Engineer: How does an antibody hold a largely helical surface where charged lysines and small polar side chains sit beside hydrophobic ones? The target is a putative Se/S carrier protein-like domain-containing protein from Fusobacteriaceae, possibly one domain of it.

Target sequence: MRSETFCLIAADSTHQIMKLEKLILENNIKVRIIPVPKEVTANCGLSIKFDVSDLKKIKSLIQNDNKKDDFDFCLYNVEKSRLKKQITKI

Starting antibody Fv: VH: QVQLVQSGAEVKKPGSSVKVSCKASGYTFTNYDIHWVRQAPGQGLEWIGVIYTQYGVAAYNQKFKGRATITADKSTSTAYMELSSLRSEDTAVYYCARAPANVIDPTDFFDVWGQGTLVTVSS VL: QIQLTQSPSSLSASVGDRVTITCSASSSVNYMYWYQQKPGKAPKAWIYKTSNLDSGVPSRFSGSGSGTDYTLTISSLQPEDFATYYCQQDETSPITFGGGTKVEIK

Structure prediction before any mutation:
């Protein structure tokens, strides 16, 4: 039986999510936009799904970018199996 | 002195599991991530995965997903790699190695390696 | 995943020879990393970010390259340099290594 593990980036602003996605793709990191899970927020929104192995690089991009006052991104680790889904804030 | 000290050699039967430990000393454990790399006899190096020690989150080479489990215990500065459903082709020396956890200039350069743990899988 | 091809797979050389080892990546990477391994021992950190020598590495070693093509050069081979050298990339997961280049005594 297999579980799936991946990371998410969520923010209050759809604009900020799309801008960050562009930055990540420009740095040759594969990511996808998915709807933000309801466990993270009850509101509709977008999140960025990425492979756990890219965590350090993506945190570096967020921290080194000139978006100094836009530290509103929240990162989560997601573990899914047939039996349960667990979301843990990083 | 910075060092990574691994558990001793193991002989295992096919279908069983092995858990290798890697104890870090001489530095702040969460300043570095711990990677696992193996080397079959006479072969090159193969990356298994990493534990991001600050967050307790692991990432894996897809080849080993479902069989490998990498964990860390911050209180003992020790990382572990468990490989299940062992086959003869899993016979290798298993290394732990550290890489900076720094996100300002992230690199996966293995500046310190453990001494290696020979795992032999035979019937 | 990025495949790294080292050339040659082995070479024989004499003390004092200039030795060049190449590492070719299947797609572009920003940096290359190198390790030295002697028989029965763990790999040792050697060169990071293409051209930076790790602490204690003799200055006769150098690294260069960009894109897909990288080299490790030993300007004047010494007896302690007989080992296997591996390149490594950290551009994409999984981390991958070259197949190694064994440097032997002629």
């Amino acid at each position: 039986m297999r579980s799936e593990t991946f990371c998410l980036i969520a923010a209050d602003s759809t604009h900020q999510i799309m801008k960050l996605e562009k930055l990540i793709l420009e740095n040759n990191i594969k990511v996808r936009i998915i709807p933000v899970p309801k466990e993270v927020t009850a509101n509709c929104g977008l999140s960025i799904k990425f492979d756990v192995s890219d965590l350090k690089k993506i945190k570096s991009l967020i921290q080194n970018d000139n978006k100094k006052d836009d530290f509103d991104f929240c990162l989560y680790n997601v573990e899914k199996s047939r039996l349960k889904k667990q979301i843990t804030k990083i | 002195q910075v060092q990574l000290v691994q558990s001793g050699a193991e002989v295992k039967k096919p279908g069983s599991s092995v858990k290798v430990s890697c104890k870090a000393s001489g530095y702040t454990f969460t300043n570095y991530d711990i990677h696992w790399v193996r080397q079959a006899p006479g072969q090159g190096l193969e990356w298994i995965g990493v534990i991001y020690t600050q967050y307790g989150v692991a990432a894996y080479n897809q080849k080993f997903k479902g069989r490998a489990t990498i964990t860390a215990d911050k209180s003992t500065s020790t990382a572990y790699m468990e490989l299940s459903s062992l086959r003869s082709e899993d016979t290798a020396v298993y290394y732990c190695a550290r890489a900076p956890a720094n996100v300002i200039d992230p690199t996966d350069f293995f500046d310190v390696w453990g001494q290696g743990t020979l795992v032999t899988v035979s019937s | 995943q990025i495949q790294l091809t080292q050339s040659p797979s082995s070479l024989s050389a004499s003390v004092g020879d200039r030795v060049t080892i190449t590492c070719s990546a299947s797609s572009s990477v920003n940096y290359m990393y190198w390790y030295q391994q002697k028989p029965g021992k763990a790999p040792k950190a050697w060169i990071y970010k293409t051209s930076n020598l790790d602490s204690g590495v003799p200055s006769r070693f150098s690294g260069s390259g960009s894109g897909t093509d990288y080299t490790l050069t030993i300007s004047s081979l010494q007896p302690e340099d007989f080992a296997t050298y591996y390149c490594q990339q950290d551009e994409t997961s999984p981390i991958t290594f070259g197949g190694g280049t064994k440097v032997e005594i002629k």

Analyst: Every gain, loss or unchanged result here is a computational estimate, as is every structure; none is measured. H: and L: mark heavy and light chain residues, numbered sequentially along each chain, and unprefixed residues are the target's.

Initially, H:Asp33 and H:Asp108 form salt bridges with Lys56. The second heavy chain loop, CDR-H2, covers Val52, Leu55 and Ile90, while CDR-H3 lies against Lys56 and Ser60. The light chain hydrogen-bonds to Ser53 and Lys57.

Engineer: Taking that as the parent, what does H:Ala101 to Pro do?

Analyst: The variant ranks far lower. The alanine only grazes Lys56, yet with proline no reliable complex is predicted. Proline restricts the backbone and removes its amide hydrogen, so it may distort CDR-H3.

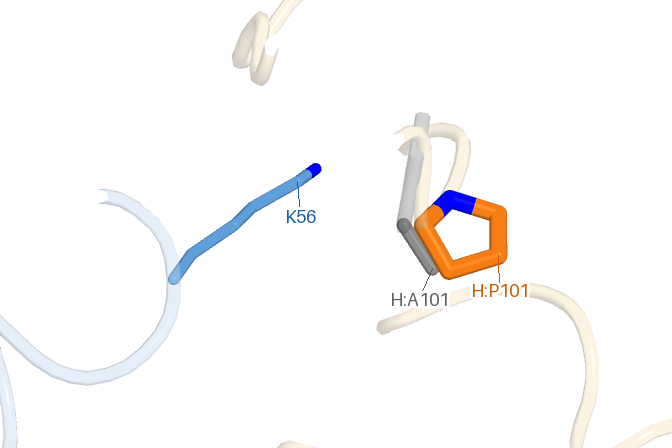
H:Ala101 to Pro near Lys56, with the old side chain gray, the new one orange and target residues blue. Here and below, any dashes link polar atoms that lie close in one sampled model; only those that persist from model to model count as bonds in the text.

Engineer: And H:Tyr52 to Leu?

Analyst: Computed binding goes down sharply. Tyrosine rests against Val52 and Leu55 and hydrogen-bonds to the Ser53 backbone. Leucine lacks both ring and hydroxyl, which may explain why this variant has no convincing placement.

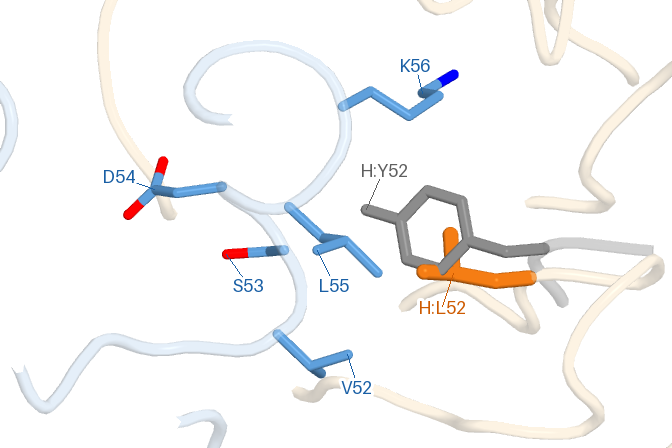
H:Tyr52 to Leu beside Val52, Ser53 and Leu55.

Engineer: What about H:Val57 to Leu with H:Val103 to Asp?

Analyst: It ranks about level, so the parent stays. H:Leu57 keeps valine's contact with Asn77 and also reaches Val52 and Ile90. H:Asp103 retains the backbone hydrogen bond to Ser60 but shifts its packing from Ser60 to Lys59, and H:Ile104 gains a backbone bond to Ser60. The added contacts bring no net benefit.

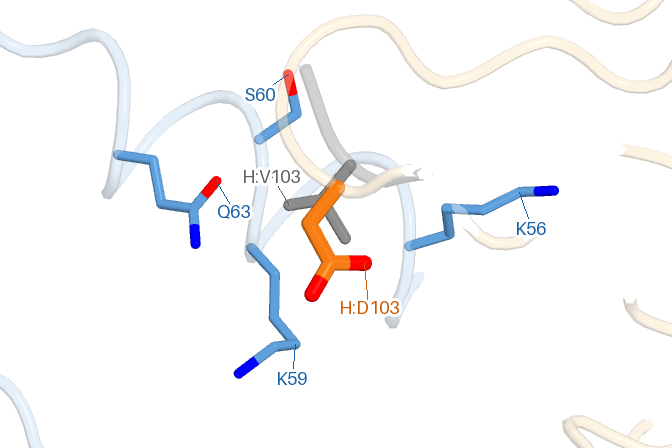
H:Val103 to Asp near Lys56, Lys59, Ser60 and Gln63.

Engineer: How does H:Ala59 to Lys fare alongside L:Asp90 to Tyr?

Analyst: The pair is far inferior by the score, with no dependable pose. In the parent, H:Ala59 fits against Val52 and Ser53, and the L:Asp90 backbone bonds to Lys57. Either larger side chain might crowd the interface, and the more positive charge may suit the target's lysines poorly.

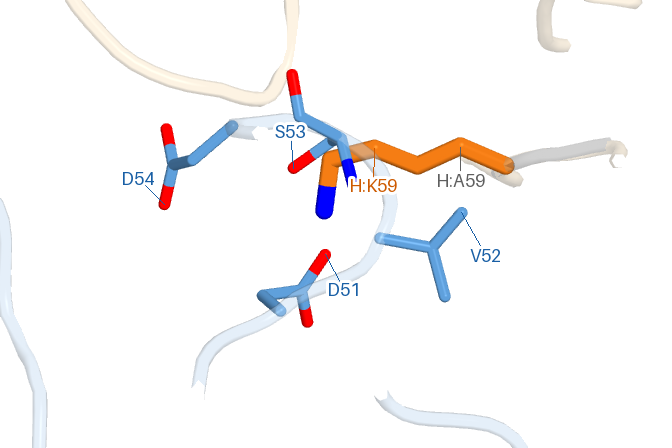
H:Ala59 to Lys, overlaid on the parent's pose, near Val52 and Ser53.

Engineer: Take H:Val103 to Asn with H:Pro106 to Asp.

Analyst: This ranks much lower, and its placement is uncertain. Both original residues lie against Ser60, and the proline also meets Lys56. Polar replacements may sacrifice that packing, or losing proline may loosen the loop.

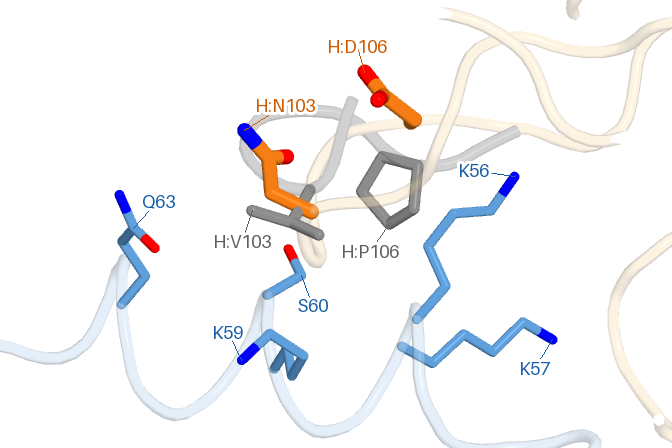
H:Val103 to Asn and H:Pro106 to Asp, overlaid on the parent's pose, near Lys56 and Ser60.

Engineer: What follows from H:Tyr55 to Val plus H:Val103 to Leu?

Analyst: Computed binding goes far down. H:Tyr55 spans Leu55, Lys59 and Ile90, and H:Val103 sits on Ser60, whereas the variant cannot be placed reliably. Valine probably cannot cover the ring's area, though the leucine may also contribute.

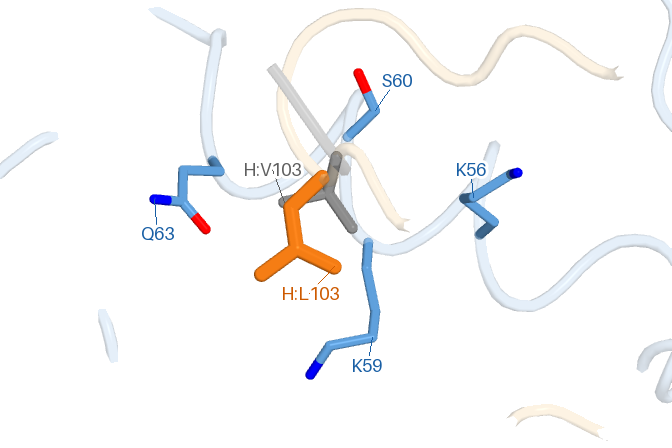
H:Val103 to Leu, overlaid on the parent's pose, near Lys59 and Ser60.

Engineer: And H:Tyr52 to Asp with H:Tyr55 to Ile?

Analyst: By the score it is greatly inferior. Both rings covering the patch around Leu55 disappear, and no trustworthy pose emerges. Burying aspartate against hydrophobic residues is likely costly, but its effect is not isolated.

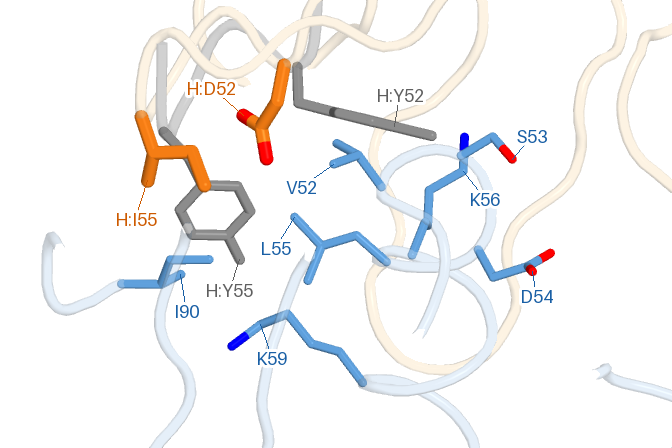
H:Tyr52 to Asp and H:Tyr55 to Ile, overlaid on the parent's pose, near Val52, Leu55 and Ile90.

Engineer: What about H:Ala101 to Val and H:Val103 to Thr?

Analyst: Together they rank far lower. The parent's light touch on Lys56 and packing on Ser60 give way to an uncertain arrangement. Threonine adds polarity within valine's shape, while extra bulk at H:101 could disturb the loop, as proline may.

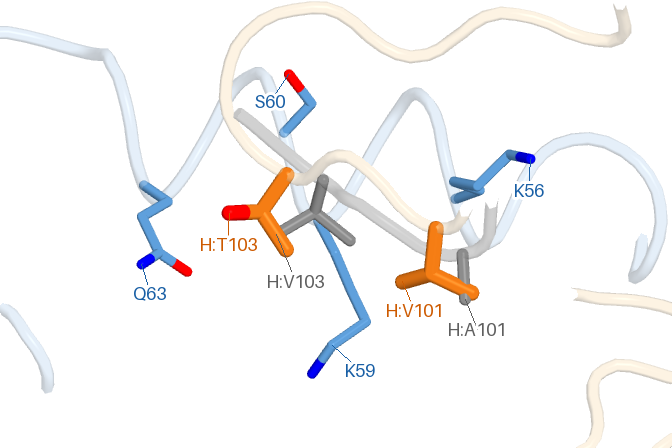
H:Ala101 to Val and H:Val103 to Thr, overlaid on the parent's pose, near Lys56 and Ser60.

Engineer: How about H:Ile104 to Lys with L:Glu91 to Gln?

Analyst: Computed binding goes up, and this becomes the parent. Isoleucine only skims Ser60, Gln63 and Asn64, whereas H:Lys104 makes a backbone hydrogen bond to Asn64. L:Gln91 drops a negative charge and preserves the backbone bond to Lys57. Lysine may suit that polar edge better than isoleucine, but either mutation could supply the gain.

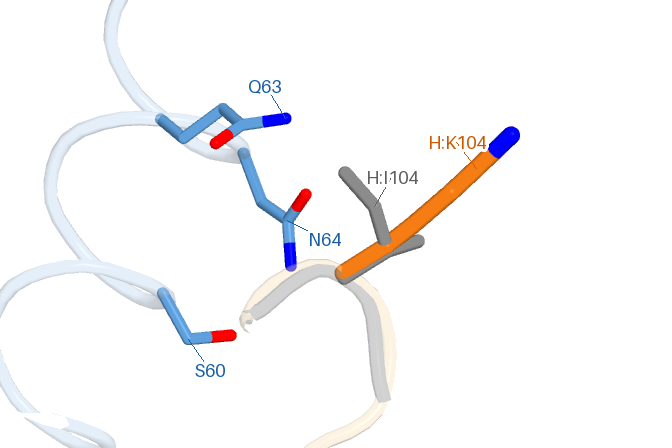
H:Ile104 to Lys near Ser60, Gln63 and Asn64.

Engineer: What does H:Val57 to Leu do alone?

Analyst: It ranks higher and is carried forward. Contact again extends from Asn77 to Val52 and Ile90, suggesting that the longer side chain fills hydrophobic space. The earlier level result could reflect an offsetting cost from H:Asp103, or the different parent.

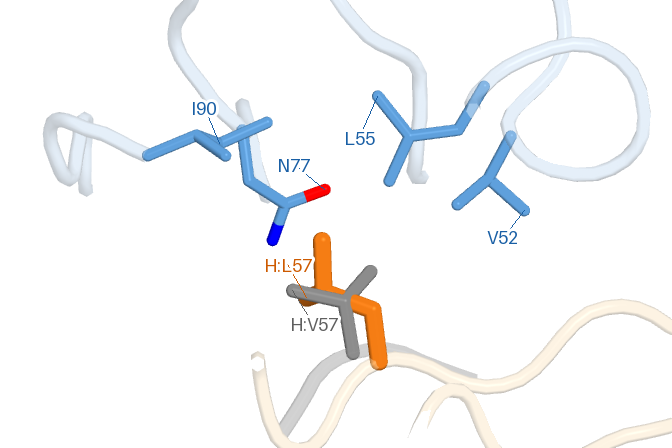
H:Val57 to Leu among Val52, Leu55, Asn77 and Ile90.

Engineer: And H:Lys104 to Glu with H:Asp108 to Gly?

Analyst: That variant is inferior by the score. H:Glu104 hydrogen-bonds to Gln63, where this parent's lysine only brushes the surface, but H:Gly108 gives up the salt bridge to Lys56. Losing that charge pair plausibly outweighs the new bond.

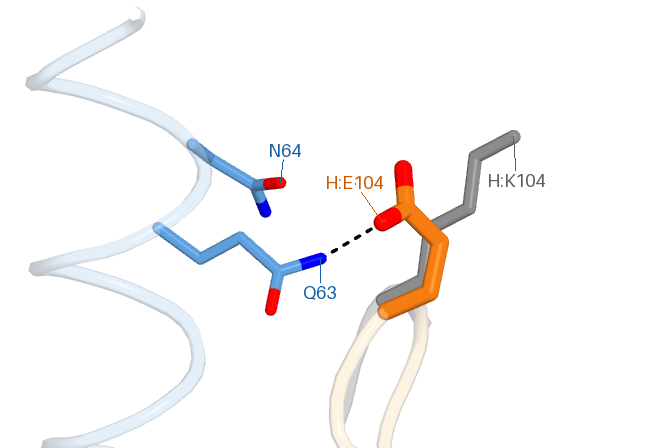
H:Lys104 to Glu near Gln63 and Asn64.

Engineer: Consider H:Tyr55 to Ala with H:Leu57 to Val.

Analyst: Computed binding goes down. Alanine loses Lys59 and scarcely reaches Leu55 and Ile90, while valine keeps Val52 and Asn77 but loses Ile90. Shortening both seems to leave the hydrophobic patch poorly covered.

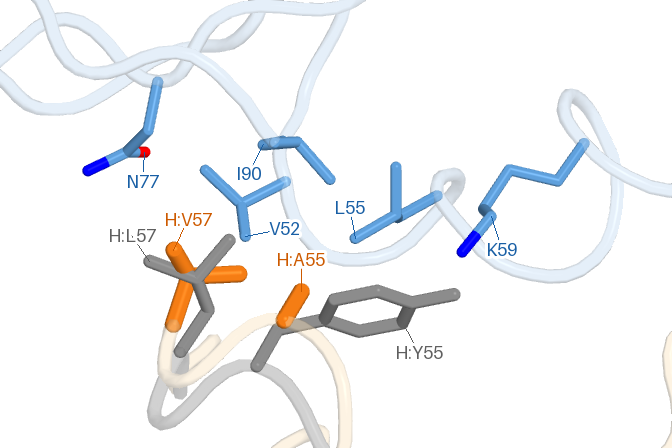
H:Tyr55 to Ala and H:Leu57 to Val near Val52, Leu55 and Ile90.

Engineer: What about H:Ala58 to Leu with H:Pro100 to Asp?

Analyst: This is superior by the score and becomes the parent. H:58 still just grazes Val52, and H:100 keeps its backbone bond to Lys56. H:Pro106 gains packing on Lys57, but H:Tyr52 loses Leu55 and its Ser53 bond, and H:Tyr55 loses Lys59. These contacts do not explain the gain, although added negative charge might complement the lysine-rich helix.

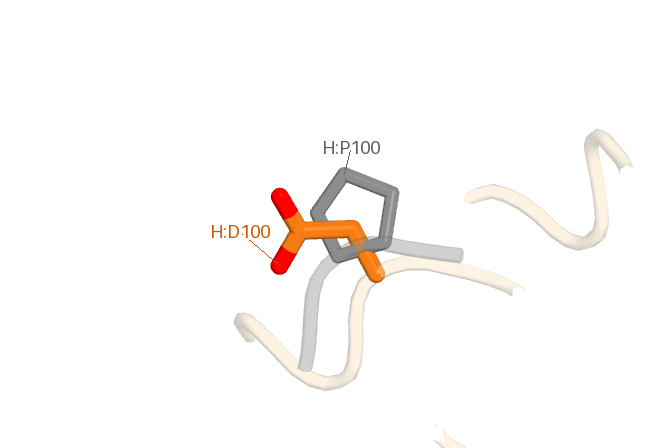
H:Pro100 to Asp, with no target residue close enough to draw.

Engineer: How does H:Ala59 to Tyr fare with H:Val103 to Gln?

Analyst: It ranks far lower, without a credible pose. The parent's alanine lightly touches Val52 and Ser53, while its valine meets Lys56 and Lys59 and bonds through its backbone to Ser60. Tyrosine, like lysine earlier, may be too large at H:59, though neither appears alone.

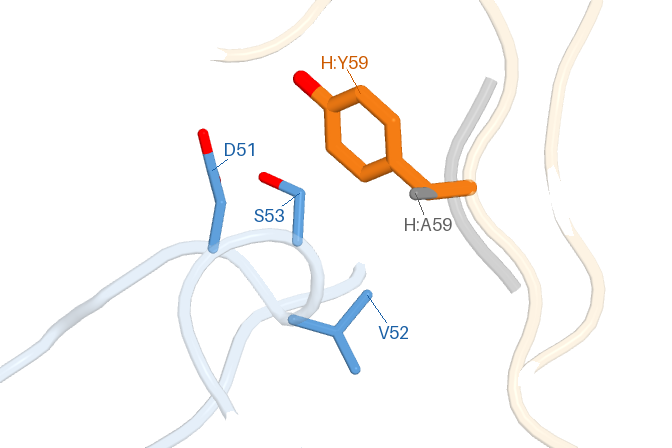
H:Ala59 to Tyr near Asp51, Val52 and Ser53.

Engineer: Take H:Leu57 to Ile with H:Asp108 to Ser.

Analyst: It is far inferior by the score. H:Ser108 only grazes Lys56, losing the salt bridge. H:Ile57 trades Val52 for Leu55; H:Tyr52 loses Val52 but regains its Ser53 bond, and H:Tyr55 trades Leu55 for Lys59. The missing charge is again a suspect, alongside the rearranged packing.

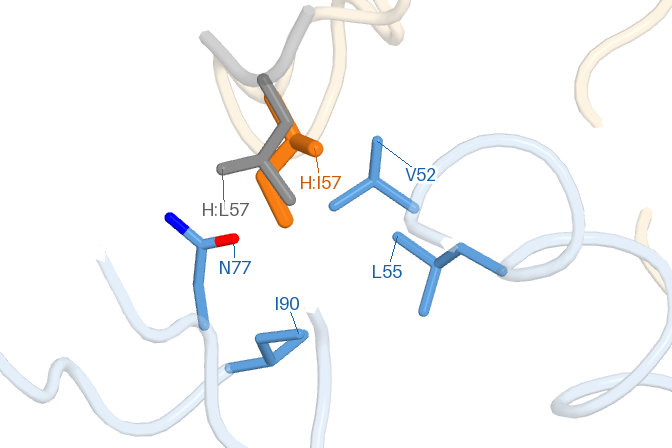
H:Leu57 to Ile among Val52, Leu55, Asn77 and Ile90.

Engineer: And L:Ser93 to Asp?

Analyst: Computed binding goes down steeply. Serine makes only marginal contact with Ser53 in this parent, yet aspartate leaves the complex poorly defined. Repulsion from nearby Asp51 is one possible cause.

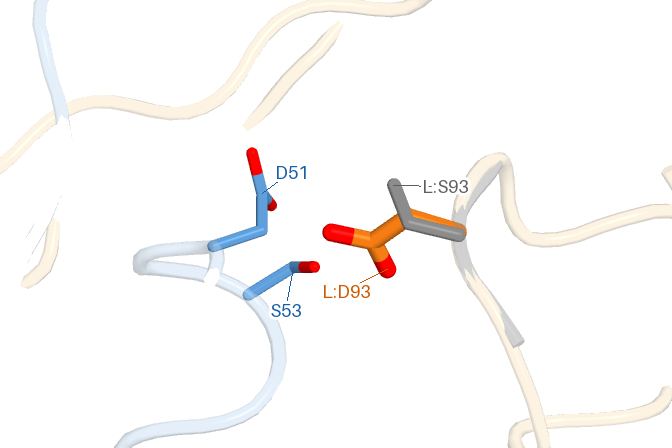
L:Ser93 to Asp, overlaid on the parent's pose, near Asp51 and Ser53.

Engineer: What about H:Tyr52 to Leu with H:Lys104 to Leu?

Analyst: The variant ranks lower. H:Leu52 keeps Val52 and adds Leu55, but H:Leu104 loses the backbone bond that lysine now makes to Ser60. H:Tyr55 and L:Ser93 gain hydrogen bonds and H:Ala59 gains packing, while H:Leu57 loses Val52 and L:Gln91 loses its Lys57 bond. No single cause stands out.

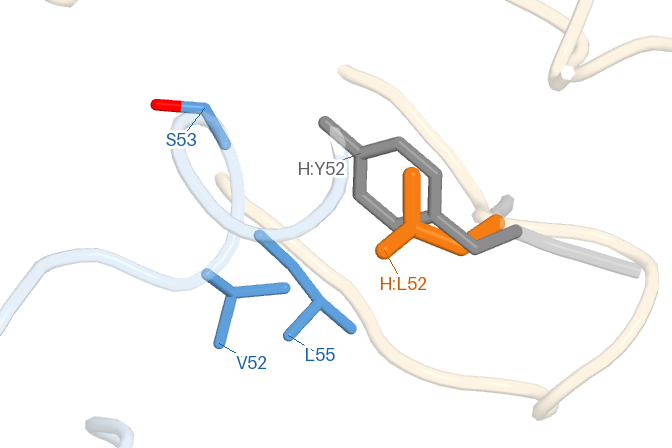
H:Tyr52 to Leu near Val52, Ser53 and Leu55.

Engineer: And H:Leu58 to Val with H:Val103 to Ile?

Analyst: Computed binding is essentially unchanged, so the parent stays. H:58 remains peripheral, and H:Ile103 keeps valine's contacts while adding packing on Ser60 and Gln63. H:Tyr52 regains its Ser53 bond and H:Tyr55 its Lys59 contact, without net benefit.

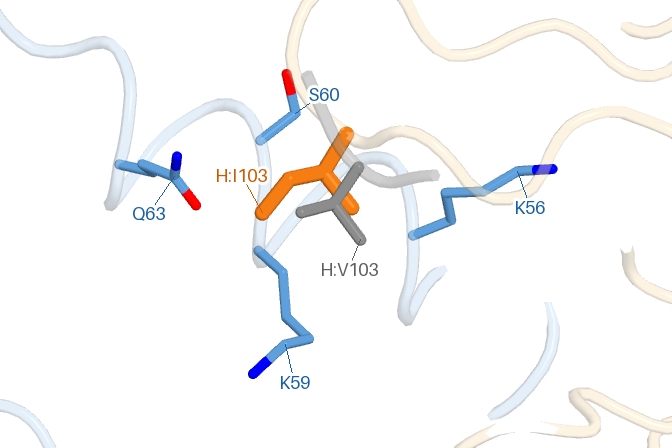
H:Val103 to Ile near Lys56, Lys59, Ser60 and Gln63.

Engineer: Which design ranks highest overall?

Analyst: The one carrying H:Leu57, H:Leu58, H:Asp100, H:Lys104 and L:Gln91. It ranks far above the start, with a moderately confident predicted interface.

Final sequence: VH: QVQLVQSGAEVKKPGSSVKVSCKASGYTFTNYDIHWVRQAPGQGLEWIGVIYTQYGLLAYNQKFKGRATITADKSTSTAYMELSSLRSEDTAVYYCARADANVKDPTDFFDVWGQGTLVTVSS VL: QIQLTQSPSSLSASVGDRVTITCSASSSVNYMYWYQQKPGKAPKAWIYKTSNLDSGVPSRFSGSGSGTDYTLTISSLQPEDFATYYCQQDQTSPITFGGGTKVEIK

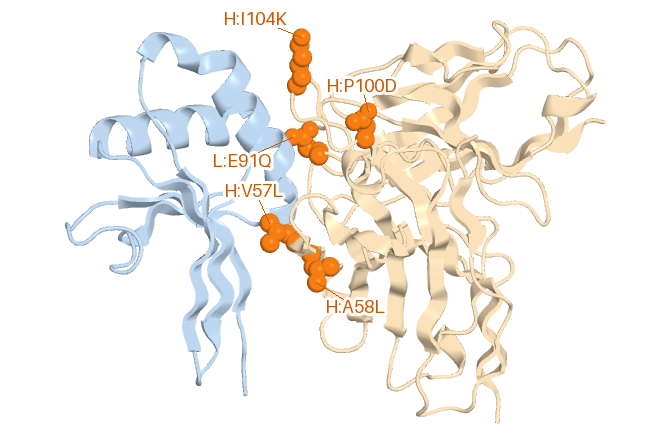
The final complex, with the target pale blue, the binder pale orange and side chains that differ from the start as orange spheres.

Engineer: What does this target want from a binder?

Analyst: The predictions favor carboxylates at H:33 and H:108 paired with Lys56, supported by backbone hydrogen bonds from CDR-H3 to Lys56 and Ser60 and from the light chain to Lys57. Over Val52, Leu55 and Ile90, they favor tyrosines at H:52 and H:55 and leucine at H:57. Valine or isoleucine at H:103 and proline at H:106 fit against the helix.

They disfavor proline at H:101 and aspartate at L:93. Paired mutations also suggest avoiding bulk at H:59, smaller residues at H:55 and loss of the acid at H:108.